Engineer: This site on the ascorbate-specific IIB component of a Spiroplasma PTS system sets acidic side chains beside hydrophobic strands. A binder has to cover the greasy surface while compensating the polar groups it strips of water.

The target is: MKKILCACGNGMGSSLMIKIKVEKVLEKLGIDGKVDTSSIGEAKGIADNYDVVLCSTYLEEDLDDCSAFVVGLENLMDEAQIEIGLKQAFNI

The starting nanobody is: QVQLVESGGGLVQAEGSLRLSCLVSGDITGLDNMGWYRQAPGKQREFVARIGFLGRIRYADSVRGRFTISKDNSKKTLYLQMGSLQPEDTAVYYCRLTVLGDYWGQGTQVTVSS

Here is the predicted structure of the unmutated complex.
């Protein structure tokens, strides 16, 4: 089972919406995955526990050493970019 | 299975240049989220350069302007062009890929003499 982290801002509603979009893409791609969310502040400390980290392009700059495939997005609600990122991370 | 093999290291005089190559073998369709890291004797391994999602390139401050990362998808090869080399750049240089997992090469030694 794949582990995906959404490193979202401090908005509770947007975090759930981003998670739902990622789960929708995982289902579309046939990927057996679990989606967790975290604050930006927490993400760096736990990122290595994940296969993929979706985050803003700004947080991406802080993740140069992590073992996850980092999907930096300008818009975390952009389902098409989420799909491209997950395809690349899982070699689809 | 995925394997990474670095080459191009060696002994070079200060202010010299070297080009490192990292050949990727295995069932990988693209060279996304790849980078170079280095470890000097007695030091922790440190980030050097990365090509990430959508081709975004990052460099450590210590190498910005002197090193250039690039890739050739048709040859499944990642490159690091190192210029203006200094003794402080002496280290084992590792290639890394984080597609379908976290993969490291065995490293190539770069030694810069004064």
């Amino acid at each position: 089972m794949k582990k995906i982290l959404c490193a979202c801002g401090n908005g509770m509603g947007s975090s759930l919406m981003i998670k739902i979009k990622v789960e929708k893409v995982l289902e579309k791609l046939g990927i057996d995955g679990k989606v967790d969310t975290s604050s930006i502040g927490e993400a760096k400390g736990i990122a290595d526990n994940y296969d993929v980290v979706l985050c803003s392009t700004y947080l991406e700059e802080d993740l140069d050493d992590c073992s996850a495939f980092v999907v930096g997005l300008e818009n975390l609600m952009d389902e098409a970019q989420i799909e491209i990122g997950l395809k690349q991370a899982f070699n689809i | 299975q995925v394997q990474l093999v670095e080459s191009g290291g060696g002994l070079v005089q200060a202010e010299g240049s070297l080009r490192l190559s990292c050949l990727v073998s295995g069932d990988i369709t693209g060279l996304d989220n790849m980078g170079w890291y280095r470890q000097a004797p007695g030091k922790q391994r440190e980030f050097v350069a990365r090509i990430g999602f959508l081709g975004r390139i990052r460099y450590a401050d210590s190498v910005r302007g002197r090193f250039t990362i690039s890739k050739d998808n048709s040859k499944k090869t990642l490159y690091l062009q190192m210029g203006s080399l200094q003794p402080e750049d002496t280290a084992v240089y590792y290639c890394r890929l984080t597609v379908l997992g976290d993969y490291w090469g065995q490293g190539t030694q770069v030694t810069v003499s004064s």

Analyst: All structures and binding effects here are computed, not measured. Numbering is sequential along each chain, without an antibody scheme. Mutations are always in the binder, and each variant is built on and compared with the current lead, initially the starting nanobody.

Engineer: Asn33 in CDR1 rests on target Phe69, and Phe53 in CDR2 covers target Val71, Leu73, Ile84, Gly85 and Gln88. With tyrosine in place of Asn33 and histidine in place of Phe53, is the predicted effect on affinity positive, negative or null?

Analyst: Strongly negative. No reliable binding geometry emerges. Histidine may be too polar for that patch, or tyrosine too bulky at 33.

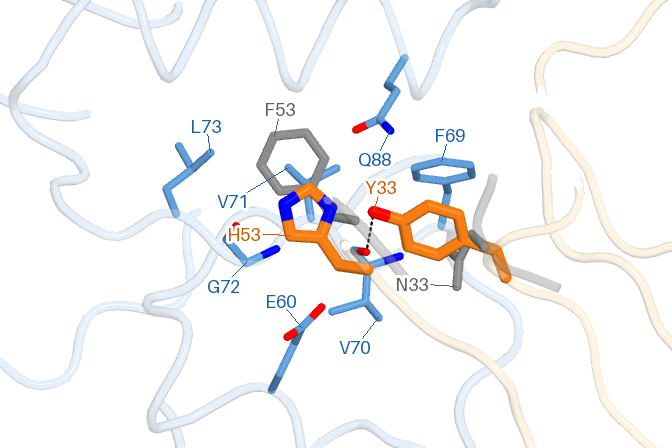
Tyrosine in place of Asn33 and histidine in place of Phe53, with old side chains gray, new ones orange, and target residues including Phe69 and Val71 blue. These views use one predicted model apiece and draw its polar contacts as dashes; the text follows the consensus of the predictions, so the two can differ.

Engineer: Ile28 in CDR1 grazes target Asn91, while Arg96 in CDR3 hydrogen-bonds to the backbone of target Asp65 and Cys66. Where does a variant with asparagine in place of Ile28 and tyrosine in place of Arg96 stand?

Analyst: Far behind the current lead in predicted binding, with no dependable placement. Tyrosine probably cannot reproduce arginine's bonds to backbone carbonyls, though losing Ile28 could also matter.

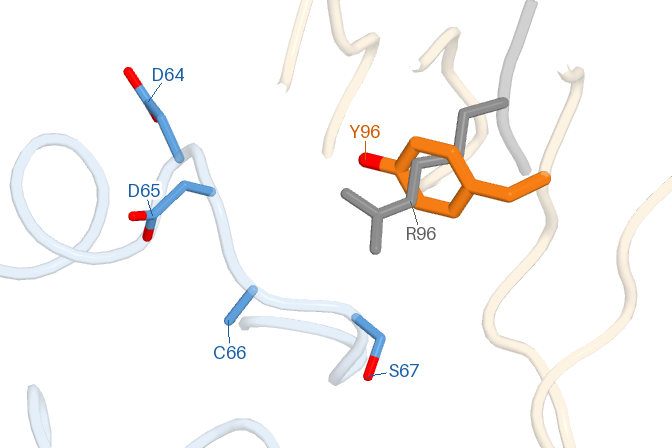
Tyrosine in place of Arg96, near target Asp65 and Cys66.

Engineer: Phe53 sits on its hydrophobic patch, and Thr98 in CDR3 skims target Ser67, Ala68 and Phe69. Are tyrosine in place of Phe53 and serine in place of Thr98 likely to reinforce the interaction?

Analyst: No, it is predicted to be severely undermined. The complex is too uncertain for contacts to explain why, although burying tyrosine's hydroxyl may carry a cost.

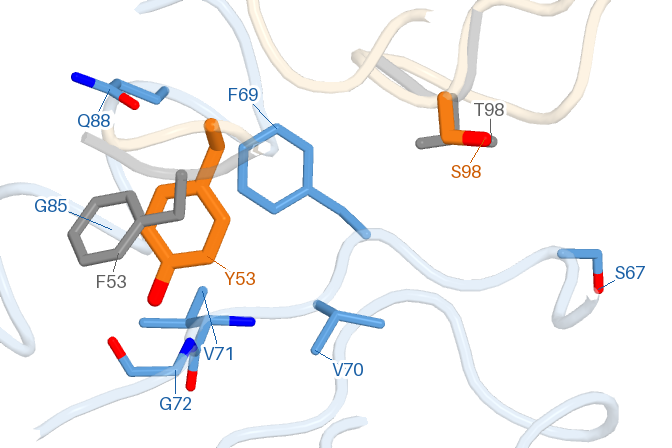
Tyrosine in place of Phe53 and serine in place of Thr98, overlaid on the earlier pose near target Ser67, Val71 and Gly85.

Engineer: In CDR2, Arg50 forms salt bridges with target Glu60 and Asp64. Arg56 pairs with target Glu60, touches Thr57 and bonds to the Gly72 backbone. Is binding worse or better with tyrosine in place of Arg50 and serine in place of Arg56?

Analyst: Much worse, as modelled. Binder Tyr50 finds no lasting partner, and Ser56 hardly reaches target Glu60. Removing positive charge opposite an acidic surface is the likely cause.

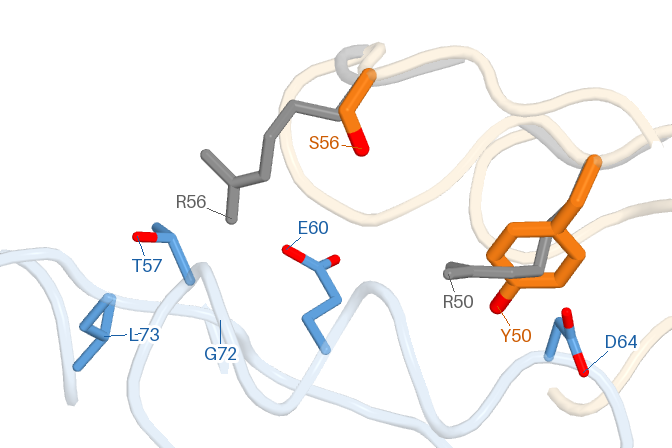
Tyrosine in place of Arg50 and serine in place of Arg56, near target Glu60 and Asp64.

Engineer: Thr29 in CDR1 lies against target Asn91 and hydrogen-bonds to it, and Val99 in CDR3 touches target Phe69 and Asn91. Can serine in place of Thr29 with glycine in place of Val99 out-bind the current lead?

Analyst: No, it is predicted to fall far short. Ser29 still bonds to target Asn91 and Gly99 gains a backbone bond to target Ser67, but binder Leu100 loses its bond to target Ala89. The smaller residues probably sacrifice packing and loosen the loops.

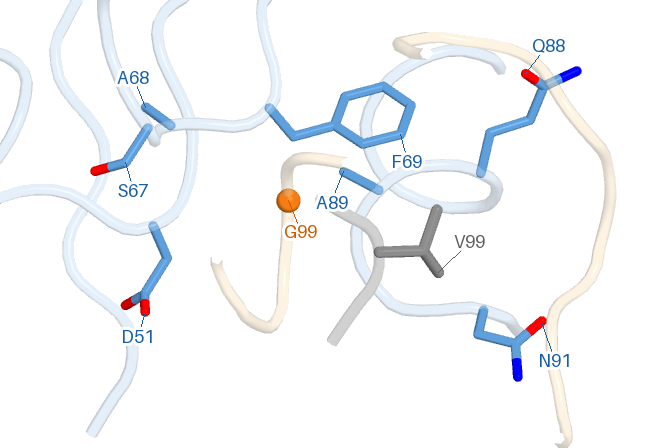
Glycine in place of Val99, near target Ser67, Phe69 and Asn91.

Engineer: Back at the arginines that pair with target Glu60, what is the effect on affinity of threonine in place of Arg50 and histidine in place of Arg56?

Analyst: Negative, by prediction. His56 hydrogen-bonds to target Glu60, while Thr50 only brushes target Asp64. A hydrogen bond seems an incomplete substitute for the salt bridges.

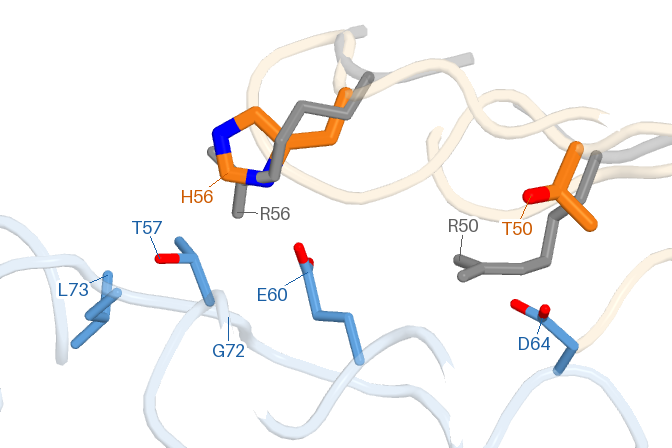
Threonine in place of Arg50 and histidine in place of Arg56, near target Glu60 and Asp64.

Engineer: Thr29 bonds to target Asn91, and Arg58 in CDR2 pairs with target Asp64 and bonds to the Glu61 backbone. Where do asparagine in place of Thr29 and asparagine in place of Arg58 leave the design?

Analyst: Ahead in predicted binding, so this becomes the current lead. Asn29 adds a bond to the backbone of target Asn91, while Asn58 makes little contact. Binder Arg96 gains a salt bridge to target Asp65, and binder Arg50 loses its bridges. The amide's longer reach at 29 may help, but neither mutation is isolated.

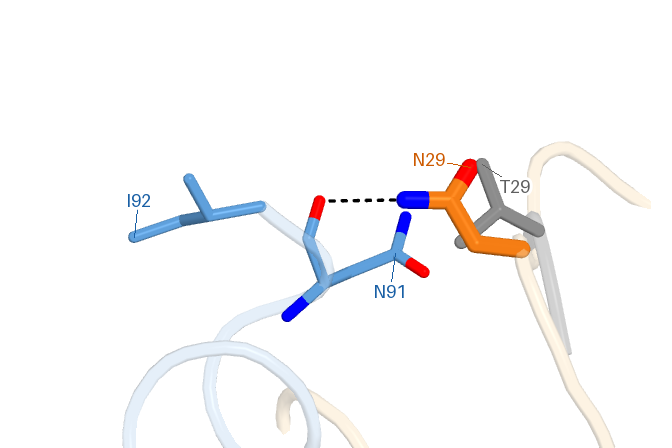
Asparagine in place of Thr29, near target Asn91 and Ile92.

Engineer: Phe53 covers the patch around target Val71, and its neighbor Leu54 just reaches target Gln81. Are leucine in place of Phe53 and valine in place of Leu54 likely to reinforce the interaction?

Analyst: No, the prediction is a badly weakened one, without a convincing pose. Hydrophobicity alone may not replace a flat ring, or branched valine may distort the loop.

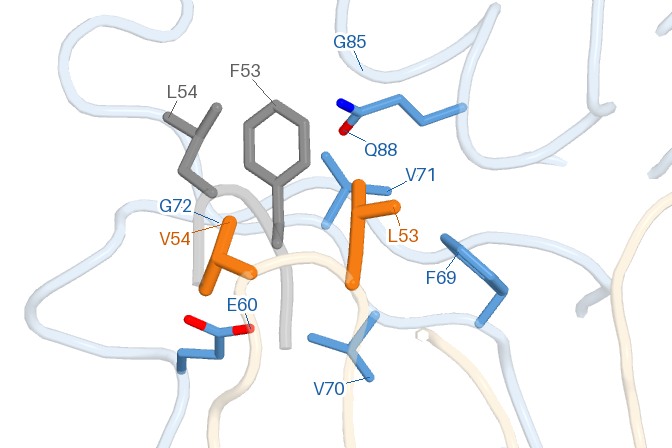
Leucine in place of Phe53 and valine in place of Leu54, near target Val71, Gly85 and Gln88.

Engineer: Asn33 meets target Phe69, and Leu54 grazes target Gln81. Is binding worse or better with aspartate in place of Asn33 and asparagine in place of Leu54?

Analyst: It is expected to be far worse, and the binder's position is unresolved. A carboxylate beside phenylalanine could be costly to dehydrate, and position 54 may need its nonpolar bulk.

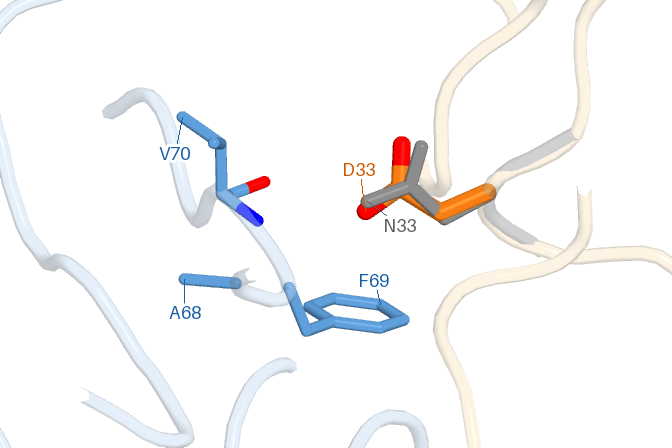
Aspartate in place of Asn33, overlaid on the earlier pose near target Phe69 and Val70.

Engineer: Arg96 now pairs with target Asp65, and Thr98 rests on target Ser67. Can lysine in place of Arg96 with tryptophan in place of Thr98 out-bind the current lead?

Analyst: No, its computed binding falls far short. Trp98 contacts target Ser67 and Phe69 and bonds to the Cys66 backbone, but Lys96 makes no salt bridge. Charge alone may be insufficient at 96, or the large indole may displace its neighbors.

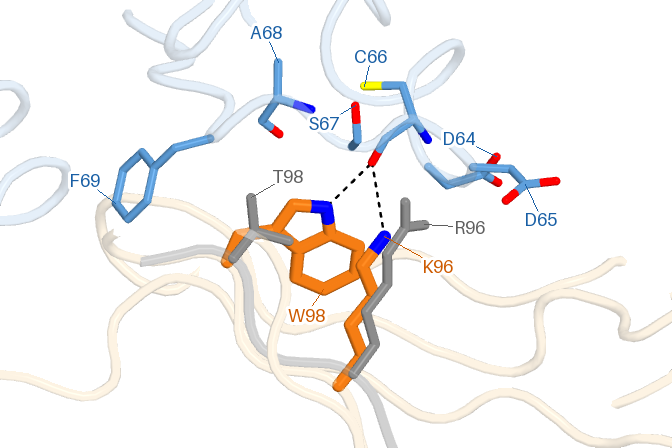
Lysine in place of Arg96 and tryptophan in place of Thr98, near target Asp65, Cys66 and Phe69.

Engineer: Ile28 skims target Asn91, and Phe53 lies against target Val71, Leu73 and Ile84. Is the effect of methionine in place of Ile28 and lysine in place of Phe53 positive, negative or null?

Analyst: Sharply negative for predicted affinity, with no trustworthy complex. Putting a charge on the hydrophobic patch is a plausible cause, though methionine's share is unknown.

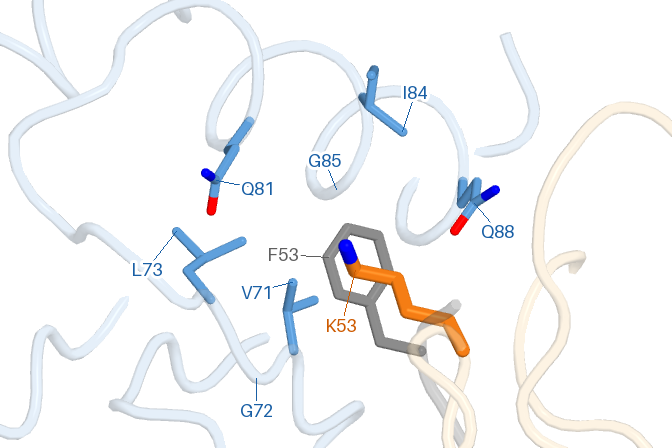
Lysine in place of Phe53, near target Val71, Leu73 and Ile84.

Engineer: Asn29 hydrogen-bonds to target Asn91, and Phe53 occupies that same patch. Where does the variant with tyrosine in place of both Asn29 and Phe53 stand?

Analyst: Behind the current lead, as predicted. This time Tyr53 settles on the patch, bonding to the backbone of target Gly85 but losing target Leu73 and Ile84. Tyr29 bonds to target Asn91 only through its own backbone. The new bonds apparently fail to repay these losses.

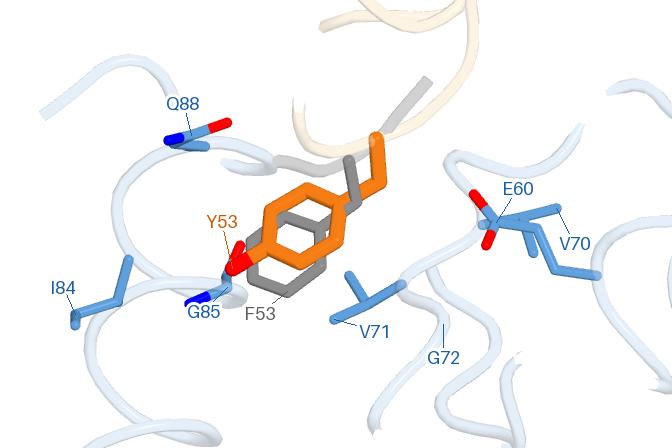
Tyrosine in place of Phe53, near target Val71, Ile84 and Gly85.

Engineer: Asn29 engages target Asn91, while Asn58 scarcely meets target Glu61 and Asp64. Are serine in place of Asn29 and arginine in place of Asn58 likely to reinforce the interaction?

Analyst: No, they are predicted to undermine it. Arg58 recovers its salt bridge to target Asp64, but Ser29 gives up the packing against target Asn91 and the bond to that residue's backbone. Serine may simply be too short.

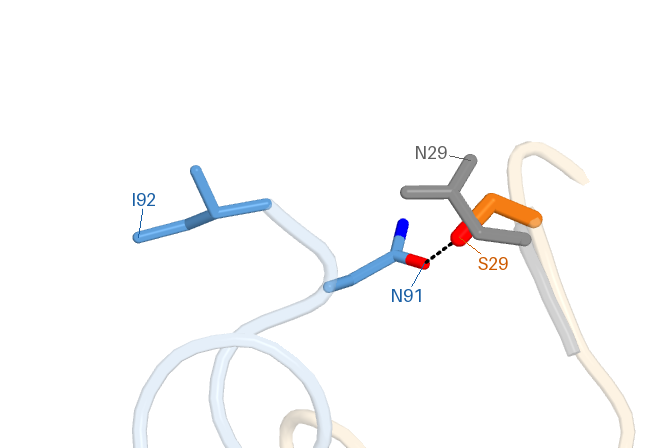
Serine in place of Asn29, near target Asn91 and Ile92.

Engineer: Gly52 in CDR2 has no consistent contact, and Asn58 only brushes target Glu61 and Asp64. Is binding worse or better with leucine in place of Gly52 and arginine in place of Asn58?

Analyst: Better, as modelled, and both mutations enter the current lead. Leu52 lies against target Glu60, while Arg58 contacts target Glu60 and Glu61 and pairs with Asp64. Together they may cover glutamate's nonpolar stem while supplying complementary charge, though neither earns the credit alone.

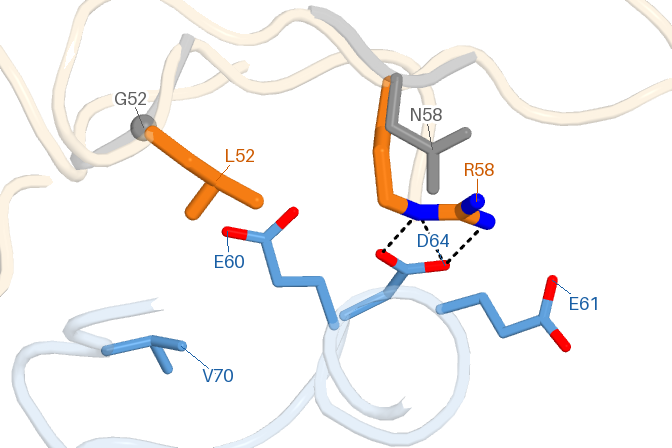
Leucine in place of Gly52 and arginine in place of Asn58, near target Glu60, Glu61 and Asp64.

Engineer: Asp32 in CDR1 now only grazes target Phe69 and Gln88, and Leu52 touches target Glu60. Can tyrosine in place of Asp32 with lysine in place of Leu52 out-bind the current lead?

Analyst: No, it is expected to fall far short. Tyr32 packs against both those target residues and Lys52 pairs with target Glu60, so the new contacts do not explain it. Binder Asn33 loses a bond to the backbone of target Val70, which suggests disturbed neighbors.

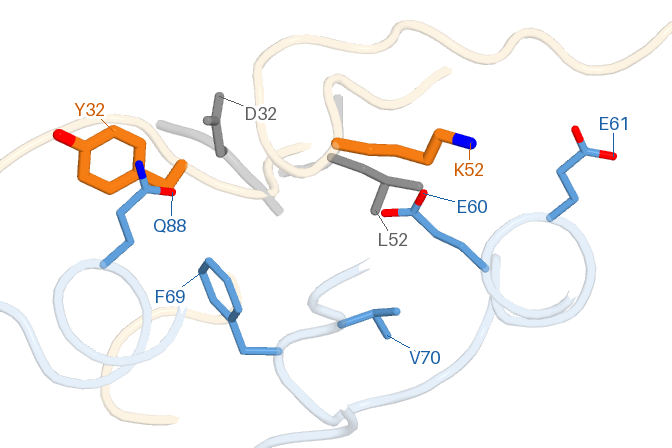
Tyrosine in place of Asp32 and lysine in place of Leu52, near target Glu60, Phe69 and Gln88.

Engineer: In the current lead, Asn33 makes that bond to target Val70, and Arg58 pairs with target Asp64. What effect on affinity comes from valine in place of Asn33 and threonine in place of Arg58?

Analyst: A large negative one is predicted, with no credible docking arrangement. Valine's side chain cannot hydrogen-bond and threonine lacks arginine's charge and reach, so either could be responsible.

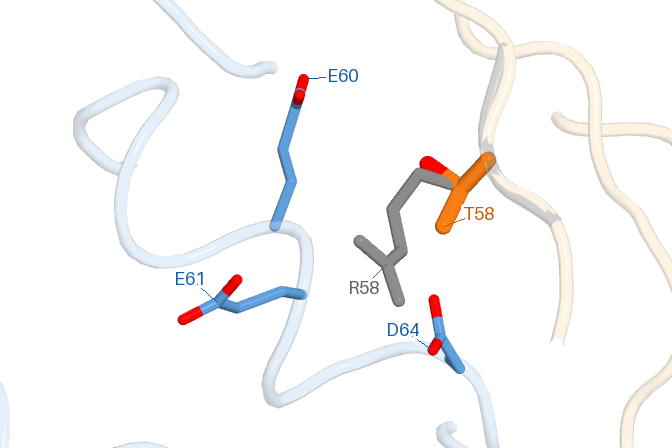
Threonine in place of Arg58, overlaid on the earlier pose near target Glu60, Glu61 and Asp64.

Engineer: Thr98 touches target Ser67 and bonds to the Ala68 backbone, and Val99 rests on target Phe69. Where do aspartate in place of Thr98 and isoleucine in place of Val99 put the variant?

Analyst: Far behind in computed binding. Ile99 keeps target Phe69 and adds Asn91, but Asp98 loses the backbone bond. A carboxylate probably suits this partly covered spot on an acidic face poorly.

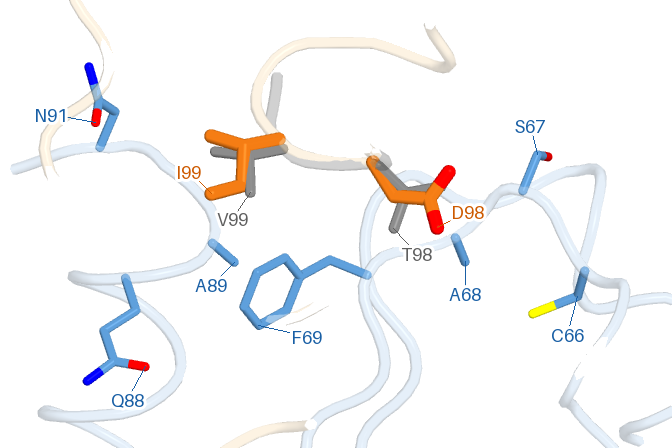
Aspartate in place of Thr98 and isoleucine in place of Val99, near target Ala68, Phe69 and Asn91.

Engineer: Ile57 in CDR2 has no regular target partner, and Val99 touches target Phe69. Are threonine in place of Ile57 and leucine in place of Val99 likely to reinforce the interaction?

Analyst: No, it is predicted to stay about the same, and the current lead is kept. Thr57 remains out of contact. Leu99 extends to target Ala89 and Asn91, but binder Asn29 and Leu100 give up some contact with that asparagine, perhaps cancelling the gain.

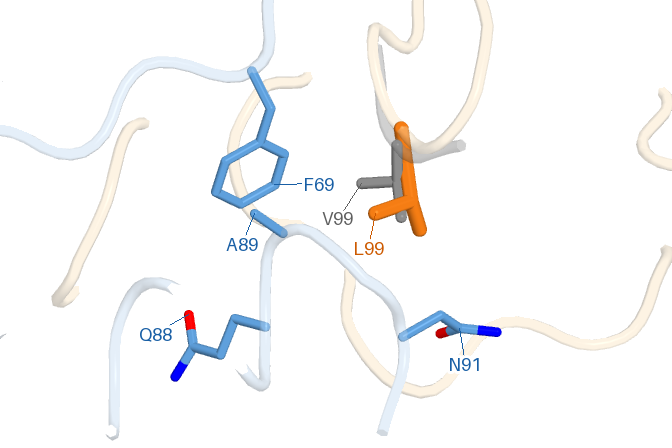
Leucine in place of Val99, near target Phe69, Ala89 and Asn91.

Engineer: Ile28 and Leu54 lightly touch target Asn91 and Gln81, respectively. Is binding worse or better with serine in place of Ile28 and threonine in place of Leu54?

Analyst: Far worse in the prediction, with no well-defined pose. Such faint contacts do not account for that. One or both hydrophobic residues may support the binder's own loops.

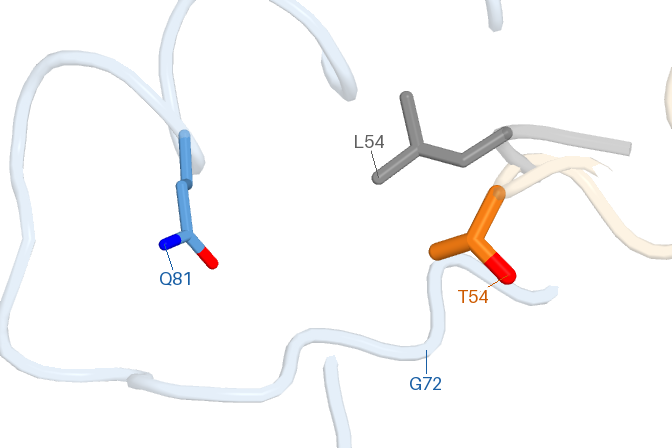
Threonine in place of Leu54, near target Gly72 and Gln81.

Engineer: Which design is best overall?

Analyst: The one with asparagine in place of Thr29 and leucine in place of Gly52, with Arg58 restored. It is predicted to bind far better than the start, through a confidently modelled interface.

Its sequence is: QVQLVESGGGLVQAEGSLRLSCLVSGDINGLDNMGWYRQAPGKQREFVARILFLGRIRYADSVRGRFTISKDNSKKTLYLQMGSLQPEDTAVYYCRLTVLGDYWGQGTQVTVSS

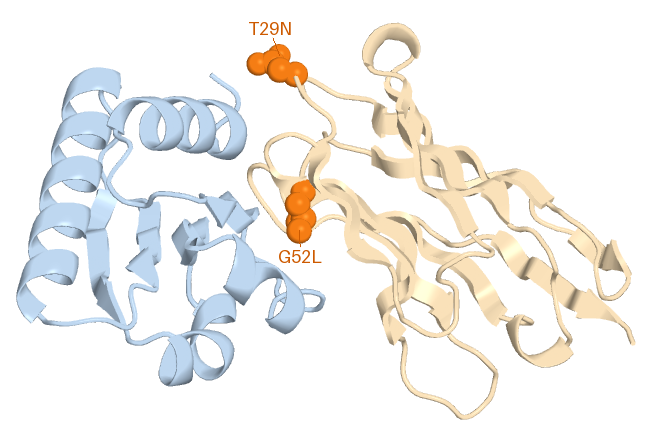
The whole final complex, with the target pale blue, the binder pale orange and side chains that differ from the start as orange spheres.

Engineer: What does this target want from a binder?

Analyst: The predictions favor phenylalanine at binder position 53, on the patch around target Val71, Leu73 and Ile84. They favor arginines at 50, 56, 58 and 96, facing the carboxylates and backbone from target Glu60 to Cys66, with leucine at 52 alongside. Neutral hydrogen-bonding residues complete the fit: binder Asn29 on target Asn91, Asn33 on target Val70 and Thr98 on target Ala68. Position 99 suits valine or leucine against target Phe69.

They disfavor replacing binder Phe53, removing Arg50 and Arg56 together, putting aspartate at 33 or 98, and making 28 and 54 polar merely because they touch so little. Since the mutations come in pairs, each single-position preference remains an inference.